Designing a minibinder against a DUF4214 protein

A lone tryptophan sits in the largely helical site studied here, on the DUF4214 domain-containing protein from Cellulomonas cellasea. Around it lie leucines, alanines and an isoleucine, along with several charged residues. The binder is a helical miniprotein of 63 residues. All structures are models, and every effect on binding is an estimate that no experiment has checked.

Target sequence: MIRESYERYLDREVDPGGLETWLAATGAGLQLLDLDAILVSSAEFRAGSDDRAWVTDVYEAVLERVPDAAEVDYWEGVLARGTGHADVARYFLHSPEHLTAVVEGLYVELLRRPADPSGRAHWVAALQAGMRLEALVAALVSSEEYRASSAS

Starting binder: SKSLEEIIEELKEKIIVAKKAIEIFKKNMGGTDLGKLMIRFLKEHLANLKEELKIAKEMLAAQ

Folding the sequences together gives this model.
Amino acid sequence: MIRESYERYLDREVDPGGLETWLAATGAGLQLLDLDAILVSSAEFRAGSDDRAWVTDVYEAVLERVPDAAEVDYWEGVLARGTGHADVARYFLHSPEHLTAVVEGLYVELLRRPADPSGRAHWVAALQAGMRLEALVAALVSSEEYRASSAS
Amino acid sequence: SKSLEEIIEELKEKIIVAKKAIEIFKKNMGGTDLGKLMIRFLKEHLANLKEELKIAKEMLAAQ
């Protein structure tokens, strides 16, 4: 998870000392989604971009789509009114759109099928309510369906 | 099911772990951009745990 976030958002490997520190932070209560928010709000990710370019980059990196002009205008305005980049990034990583993609990705990876609508809604709501991402993974790999698919 | 006393003890343990992690990160990463954000988010988590502990203690006292 941590190595994947570094490769996805920073296009490099995490150093061994950084990995140990992030593991300790998640063990101390930091959510993995908040690690991602920290990475995309970092000076390294921003690379000197202005707020409009940064918003576009966050949409593309996190939501994997190009934002329309109204979306960019909205978030540029939020930043201009004094909301920090890390706080905006946190909203993106915890958004229903992003969490839906996270749940779908886990279903495909672990259960080898798309999420059903009720399962998707259940897990998105749980993540929004503060369920840790690793707890969702544990629930899926502990399911009867996962065990049945891995036993054949 | 967990008793209020068990919940309170678990919260106390989580608070200790979070405090220790924050001190380690201040020492090791406190001067970096990423370290400062990590410490900020962990302090928010610690504050939430302290509030949960306060509420749990108030609930126990009300029994």
């Amino acid at each position: 998870m941590i190595r994947e976030s570094y490769e996805r958002y920073l296009d490099r490997e995490v150093d061994p000392g950084g990995l140990e520190t992030w593991l300790a932070a998640t063990g101390a209560g930091l959510q993995l989604l908040d690690l991602d928010a920290i990475l995309v709000s970092s000076a390294e990710f921003r690379a000197g971009s202005d707020d409009r370019a940064w918003v576009t980059d966050v949409y593309e990196a996190v939501l994997e789509r190009v934002p329309d002009a109204a979306e960019v205008d909205y978030w540029e305005g939020v930043l201009a009114r004094g909301t920090g980049h890390a706080d905006v990034a946190r909203y993106f990583l915890h958004s229903p759109e992003h969490l839906t993609a996270v749940v779908e990705g886990l279903y495909v990876e672990l259960l080898r099928r798309p999420a059903d609508p009720s399962g998707r809604a259940h897990w998105v709501a749980a993540l929004q309510a503060g369920m840790r991402l690793e707890a969702l993974v544990a629930a899926l790999v502990s399911s009867e369906e996962y065990r049945a698919s891995s036993a054949s | 099911s967990k008793s209020l006393e068990e919940i309170i003890e678990e919260l106390k343990e989580k608070i200790i772990v979070a405090k220790k992690a924050i001190e380690i990160f201040k020492k090791n990463m406190g001067g970096t951009d990423l370290g400062k954000l990590m410490i900020r988010f962990l302090k928010e988590h610690l504050a939430n745990l302290k509030e949960e502990l306060k509420i749990a203690k108030e609930m126990l006292a009300a029994q």

The binder meets the target through its first and second helices. Each design makes a replacement in the best binder so far, called the reference, and is compared with it. Replacements always refer to binder positions.

Design 1. What does L37K do to the binder's second helix, where Leu37 rests against the target's Ile38? Result: The design is a poorer predicted binder. The model cannot place it on the target with confidence, so its contacts are unknown. A charged amine is probably a poor partner for the hydrocarbon side chain of isoleucine.

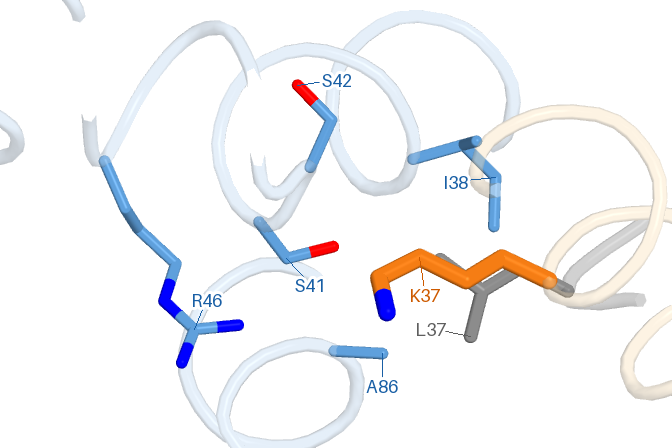
L37K is shown near the target's Ile38, Ser41 and Ala86, with the old side chain gray, the new one orange and target residues blue. These views use one predicted model apiece and draw its polar contacts as dashes; the discussion ignores those that don't recur across predictions.

Design 2. How does L37F fare, offering the target's Ile38 an aromatic ring in place of leucine? Result: It ranks far worse, again without a reliable binding pose. Phenylalanine is nonpolar like leucine, so the likely difficulty is fitting a large, rigid ring into this space.

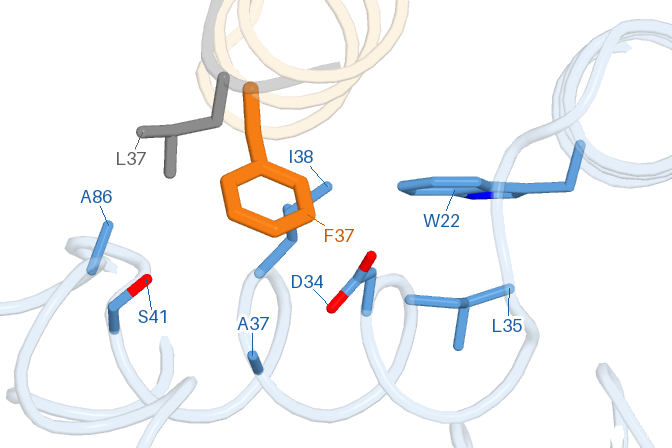
L37F is laid onto the reference pose, near the target's Trp22, Asp34, Ile38 and Ala86.

Design 3. Binder Phe41, also in the second helix, lies against the target's Leu30, Asp34, Ile38, Ala86 and Arg90. What follows from F41N? Result: The calculation strongly disfavors it and finds no dependable pose. A small polar amide presumably cannot replace the broad surface that the ring presents to these residues.

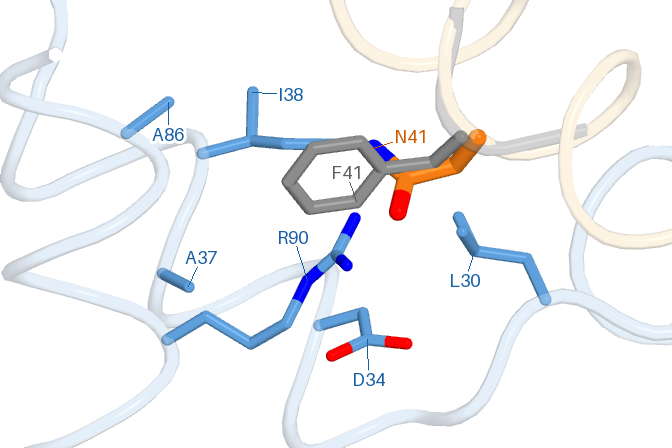
F41N is overlaid on the reference pose, among the target's Leu30, Asp34, Ile38, Ala86 and Arg90.

Design 4. Binder Arg40, in the second helix, forms a salt bridge with the target's Asp87 but also lies near the like-charged Arg90. What is the effect of the neutral replacement R40N? Result: The design comes out behind in the prediction, and its placement is uncertain. This suggests that the attraction to Asp87 is worth more than relief from the nearby positive charge.

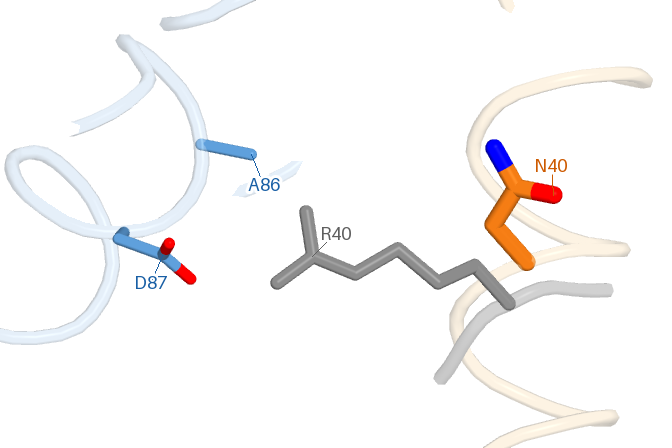
R40N is shown beside the target's Ala86 and Asp87.

Design 5. How does F41M compare, putting a flexible nonpolar chain where the ring meets the target's Leu30, Ile38 and their neighbors? Result: It is computed to be unfavorable, though less so than asparagine, and no trustworthy pose emerges. Nonpolar character seems to supply only part of what this position needs, with the ring's size and flat shape supplying the rest.

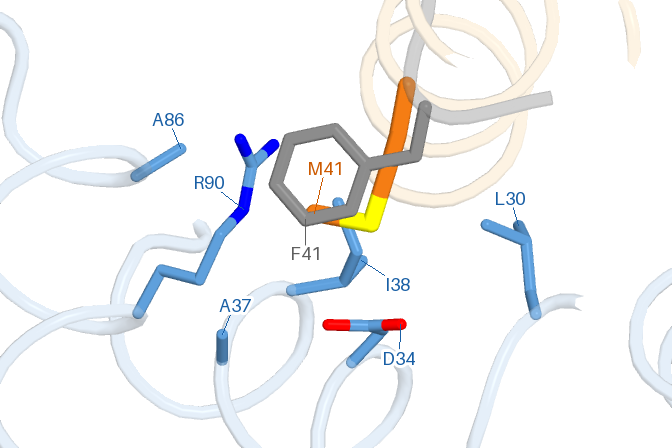
F41M is shown among the target's Leu30, Asp34, Ile38, Ala86 and Arg90.

Design 6. Binder Leu34, early in the second helix, only grazes the target's Trp22, Ile38 and Ser42. What happens with L34M? Result: This is a far better predicted binder and becomes the reference. Met34 settles against the target's Trp22 and Ile38. Its longer, unbranched chain probably reaches a surface that leucine could not cover, and its polarizable sulfur suits an aromatic neighbor.

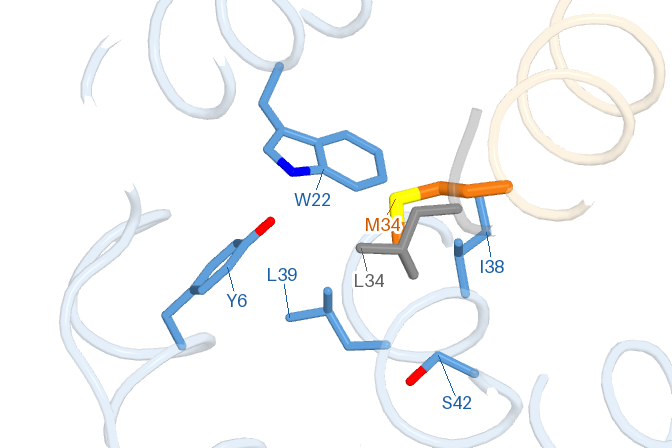
L34M is shown with the target's Tyr6, Trp22, Ile38, Leu39 and Ser42.

Design 7. What does R40E do, reversing the binder charge that pairs with the target's Asp87 and sits near Arg90? Result: The design is strongly disfavored by the calculation. Glu40 lies close to Asp87, so a salt bridge gives way to likely repulsion. Elsewhere, binder Asp33 gains a hydrogen bond to the backbone of target Ala43, but binder Met34 loses target Trp22 and binder Leu37 loses target Ala86.

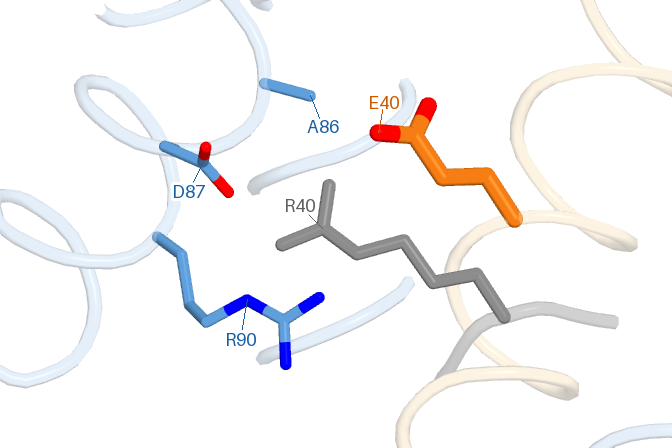
R40E is shown with the target's Ala86, Asp87 and Arg90.

Design 8. Binder Met38, in the second helix, touches the target's Thr21 and Trp22. How does the branched side chain of M38L compare? Result: It ranks about the same, and the reference keeps methionine. Leu38 retains the target's Trp22 and exchanges Thr21 for Ala25 and Leu30. These similarly sized side chains appear to offer equivalent packing.

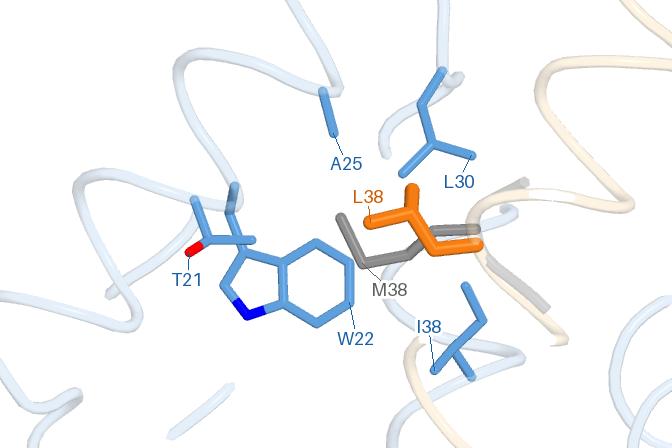
M38L is shown near the target's Thr21, Trp22, Ala25 and Leu30.

Design 9. What about M38Y, which puts a phenol ring where methionine meets the target's Thr21 and Trp22? Result: The design falls far behind in the prediction. Tyr38 reaches the target's Thr21, Ala25, Leu35 and Ile38, but neither it nor binder Met34 holds Trp22. Binder Leu37 and Leu42 also lose contacts. The bulky ring probably displaces its neighbors, so touching more residues need not mean fitting better.

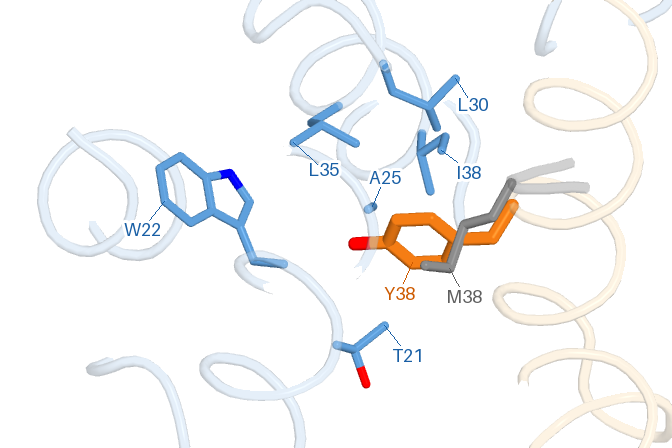
M38Y is shown among the target's Thr21, Trp22, Ala25, Leu35 and Ile38.

Design 10. In the current reference, binder Leu37 contacts both Ile38 and Ala86 of the target. How does the small, polar replacement L37S fare? Result: It ranks worse. Ser37 keeps Ile38 but loses Ala86, while binder Met34 shifts from the target's Trp22 toward Leu39 and Ser42. A hydroxyl may be costly against this nonpolar surface, and serine is also a weaker helix former than leucine.

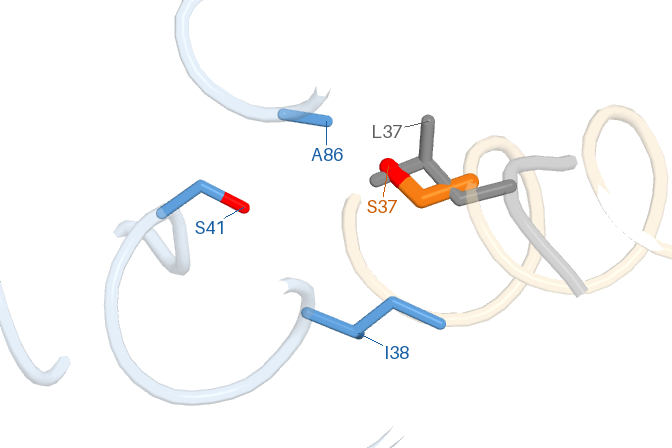
L37S is shown beside the target's Ile38, Ser41 and Ala86.

Design 11. What comes of M38G, which removes the binder side chain lying against the target's Thr21 and Trp22? Result: The calculation favors it, and it joins L34M in the reference. Gly38 only brushes the target's Ile38. In the binder's first helix, Ile24 gains the target's Thr21 and Ala24, and Phe25 trades Ala24 for Thr21, while Leu42 in the second helix loses the target's Ala28 and Leu30. Removing bulk may let the binder reseat itself, enough to offset glycine's usual cost in a helix.

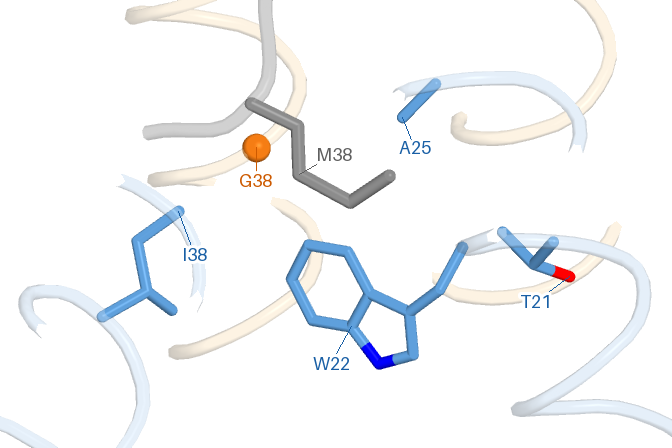
M38G is shown with the target's Thr21, Trp22, Ala25 and Ile38.

Design 12. How does L37V compare, presenting a shorter branched side chain where leucine meets the target's Ile38 and Ala86? Result: The prediction is essentially unchanged, so the reference keeps leucine. Val37 preserves both contacts, which suggests that leucine's full length is unnecessary.

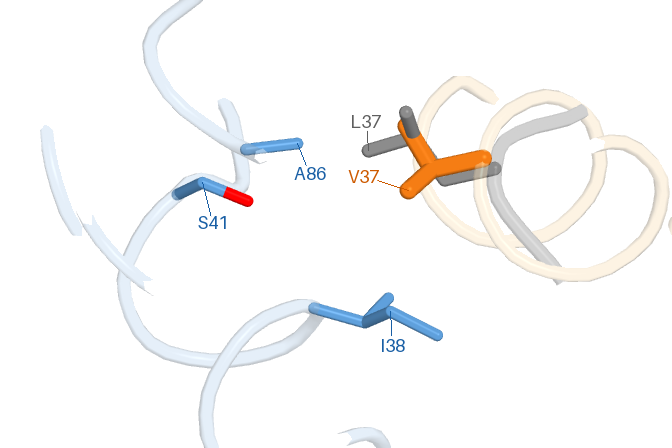
L37V is shown next to the target's Ile38, Ser41 and Ala86.

Design 13. Binder Ile24 now rests on the target's Thr21 and Ala24. What is the effect of trimming it with I24A? Result: This is a poorer predicted binder. The new alanine makes no lasting contact with the target, and binder Asn28 also loses the target's Thr21. A methyl group seems too short to bridge the gap from this part of the first helix.

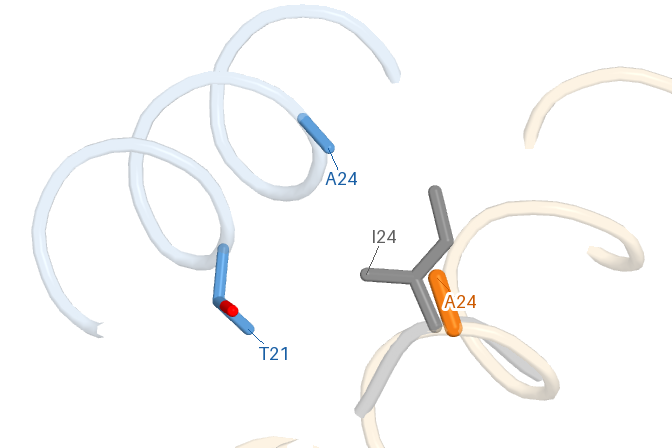
I24A is shown opposite the target's Thr21 and Ala24.

Design 14. Binder Glu44, in the second helix, forms a salt bridge with the target's Arg90. What follows from reversing its charge with E44R? Result: The replacement is computed to be highly unfavorable. Arg44 finds a salt bridge with the target's Asp87 but sits close to Arg90, and binder Met34 loses the target's Ile38 and Ser42. With binder Arg40 already nearby, the crowding of positive charges probably outweighs the new pairing.

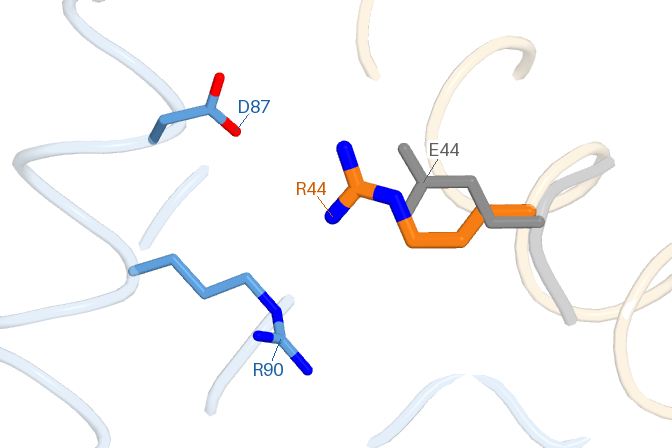
E44R is shown with the target's Asp87 and Arg90.

Design 15. Binder Phe25, in the first helix, now covers the target's Thr21, Trp22 and Ala25. How does the smaller side chain of F25V fare? Result: It comes out ahead in the prediction and is carried forward with L34M+M38G. Val25 touches only Thr21. Binder Leu42 regains the target's Leu30, while binder Ile24 loses Thr21. Less bulk may let the second helix seat more comfortably, though the contacts alone do not explain the gain.

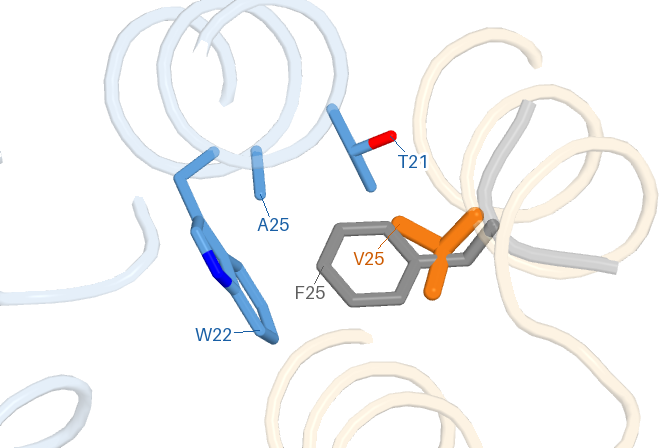
F25V is shown near the target's Thr21, Trp22 and Ala25.

Design 16. What does L37A do, leaving just a methyl group where leucine meets the target's Ile38 and Ala86? Result: It ranks level with the reference and is not adopted. Ala37 keeps Ile38 and gives up Ala86, and binder Asn28 loses the target's Thr21. Since alanine is tolerated, serine's penalty more likely reflects polarity or helix preference than small size, although the two are tested in different references.

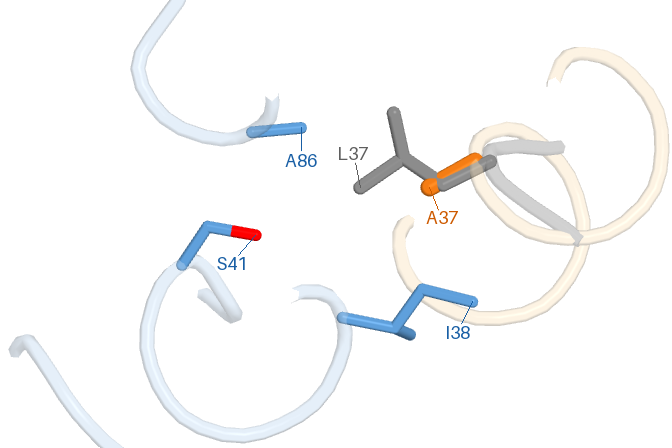
L37A is shown beside the target's Ile38, Ser41 and Ala86.

Design 17. What happens with R40W, which puts an indole ring in place of the binder arginine paired with the target's Asp87 and close to Arg90? Result: The calculation disfavors it. Trp40 lies against Arg90, but the salt bridge is gone. Binder Asn28 exchanges packing with target Thr21 for a hydrogen bond to Glu20, and binder Leu42 loses target Leu30. As with the other replacements here, losing the positive partner for Asp87 is the likely cost.

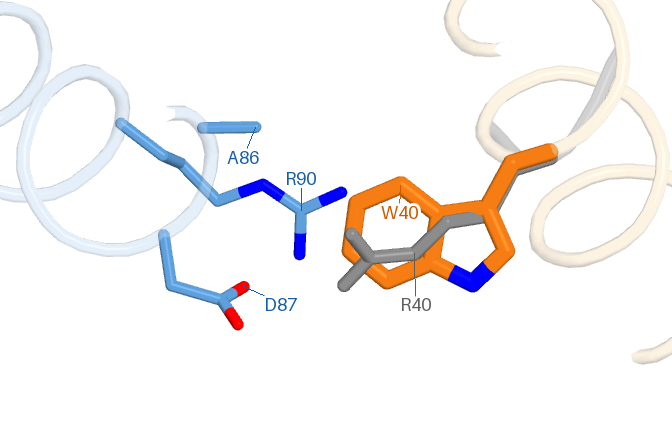
R40W is shown with the target's Ala86, Asp87 and Arg90.

The best design overall is design 15, which carries F25V+L34M+M38G. It is a far better predicted binder than the starting design, and its interface is modeled with confidence.

Final binder: SKSLEEIIEELKEKIIVAKKAIEIVKKNMGGTDMGKLGIRFLKEHLANLKEELKIAKEMLAAQ

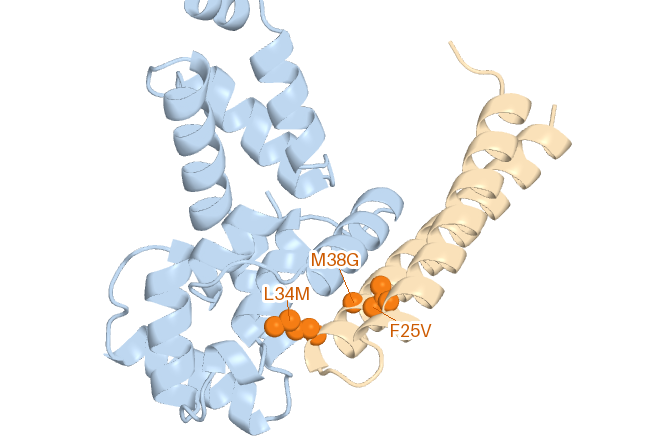
The final complex is shown with the target pale blue, the binder pale orange and the side chains that differ from the start as orange spheres.

What does this target want from a binder? The predictions favor a nonpolar core built on the binder's second helix. Methionine at position 34, the largest single computed gain, reaches the target's Trp22, Ile38, Leu39 and Ser42. Phenylalanine at 41 spans the target's Leu30, Asp34, Ile38 and Arg90, and neither methionine nor asparagine matches it. Beside this core, the calculation favors opposite charges: binder Arg40 for target Asp87, and binder Glu44 for target Arg90.

Elsewhere the preferred size depends on the position. Binder position 37 accepts leucine, valine or alanine against the target's Ile38. Glycine is favored at 38 and, with that glycine present, valine over phenylalanine at 25, whereas position 24 does better with isoleucine than alanine. Binder Val17, Asn28, Met29, Asp33, Leu42 and His45 also contact the target in the final model, but their preferences are untested.

The predictions argue against aromatic bulk at binder positions 37 and 38, lysine or serine at 37, giving up the ring at 41 or the positive charge at 40, and above all at the charged edge, reversing the charge at 40 or 44.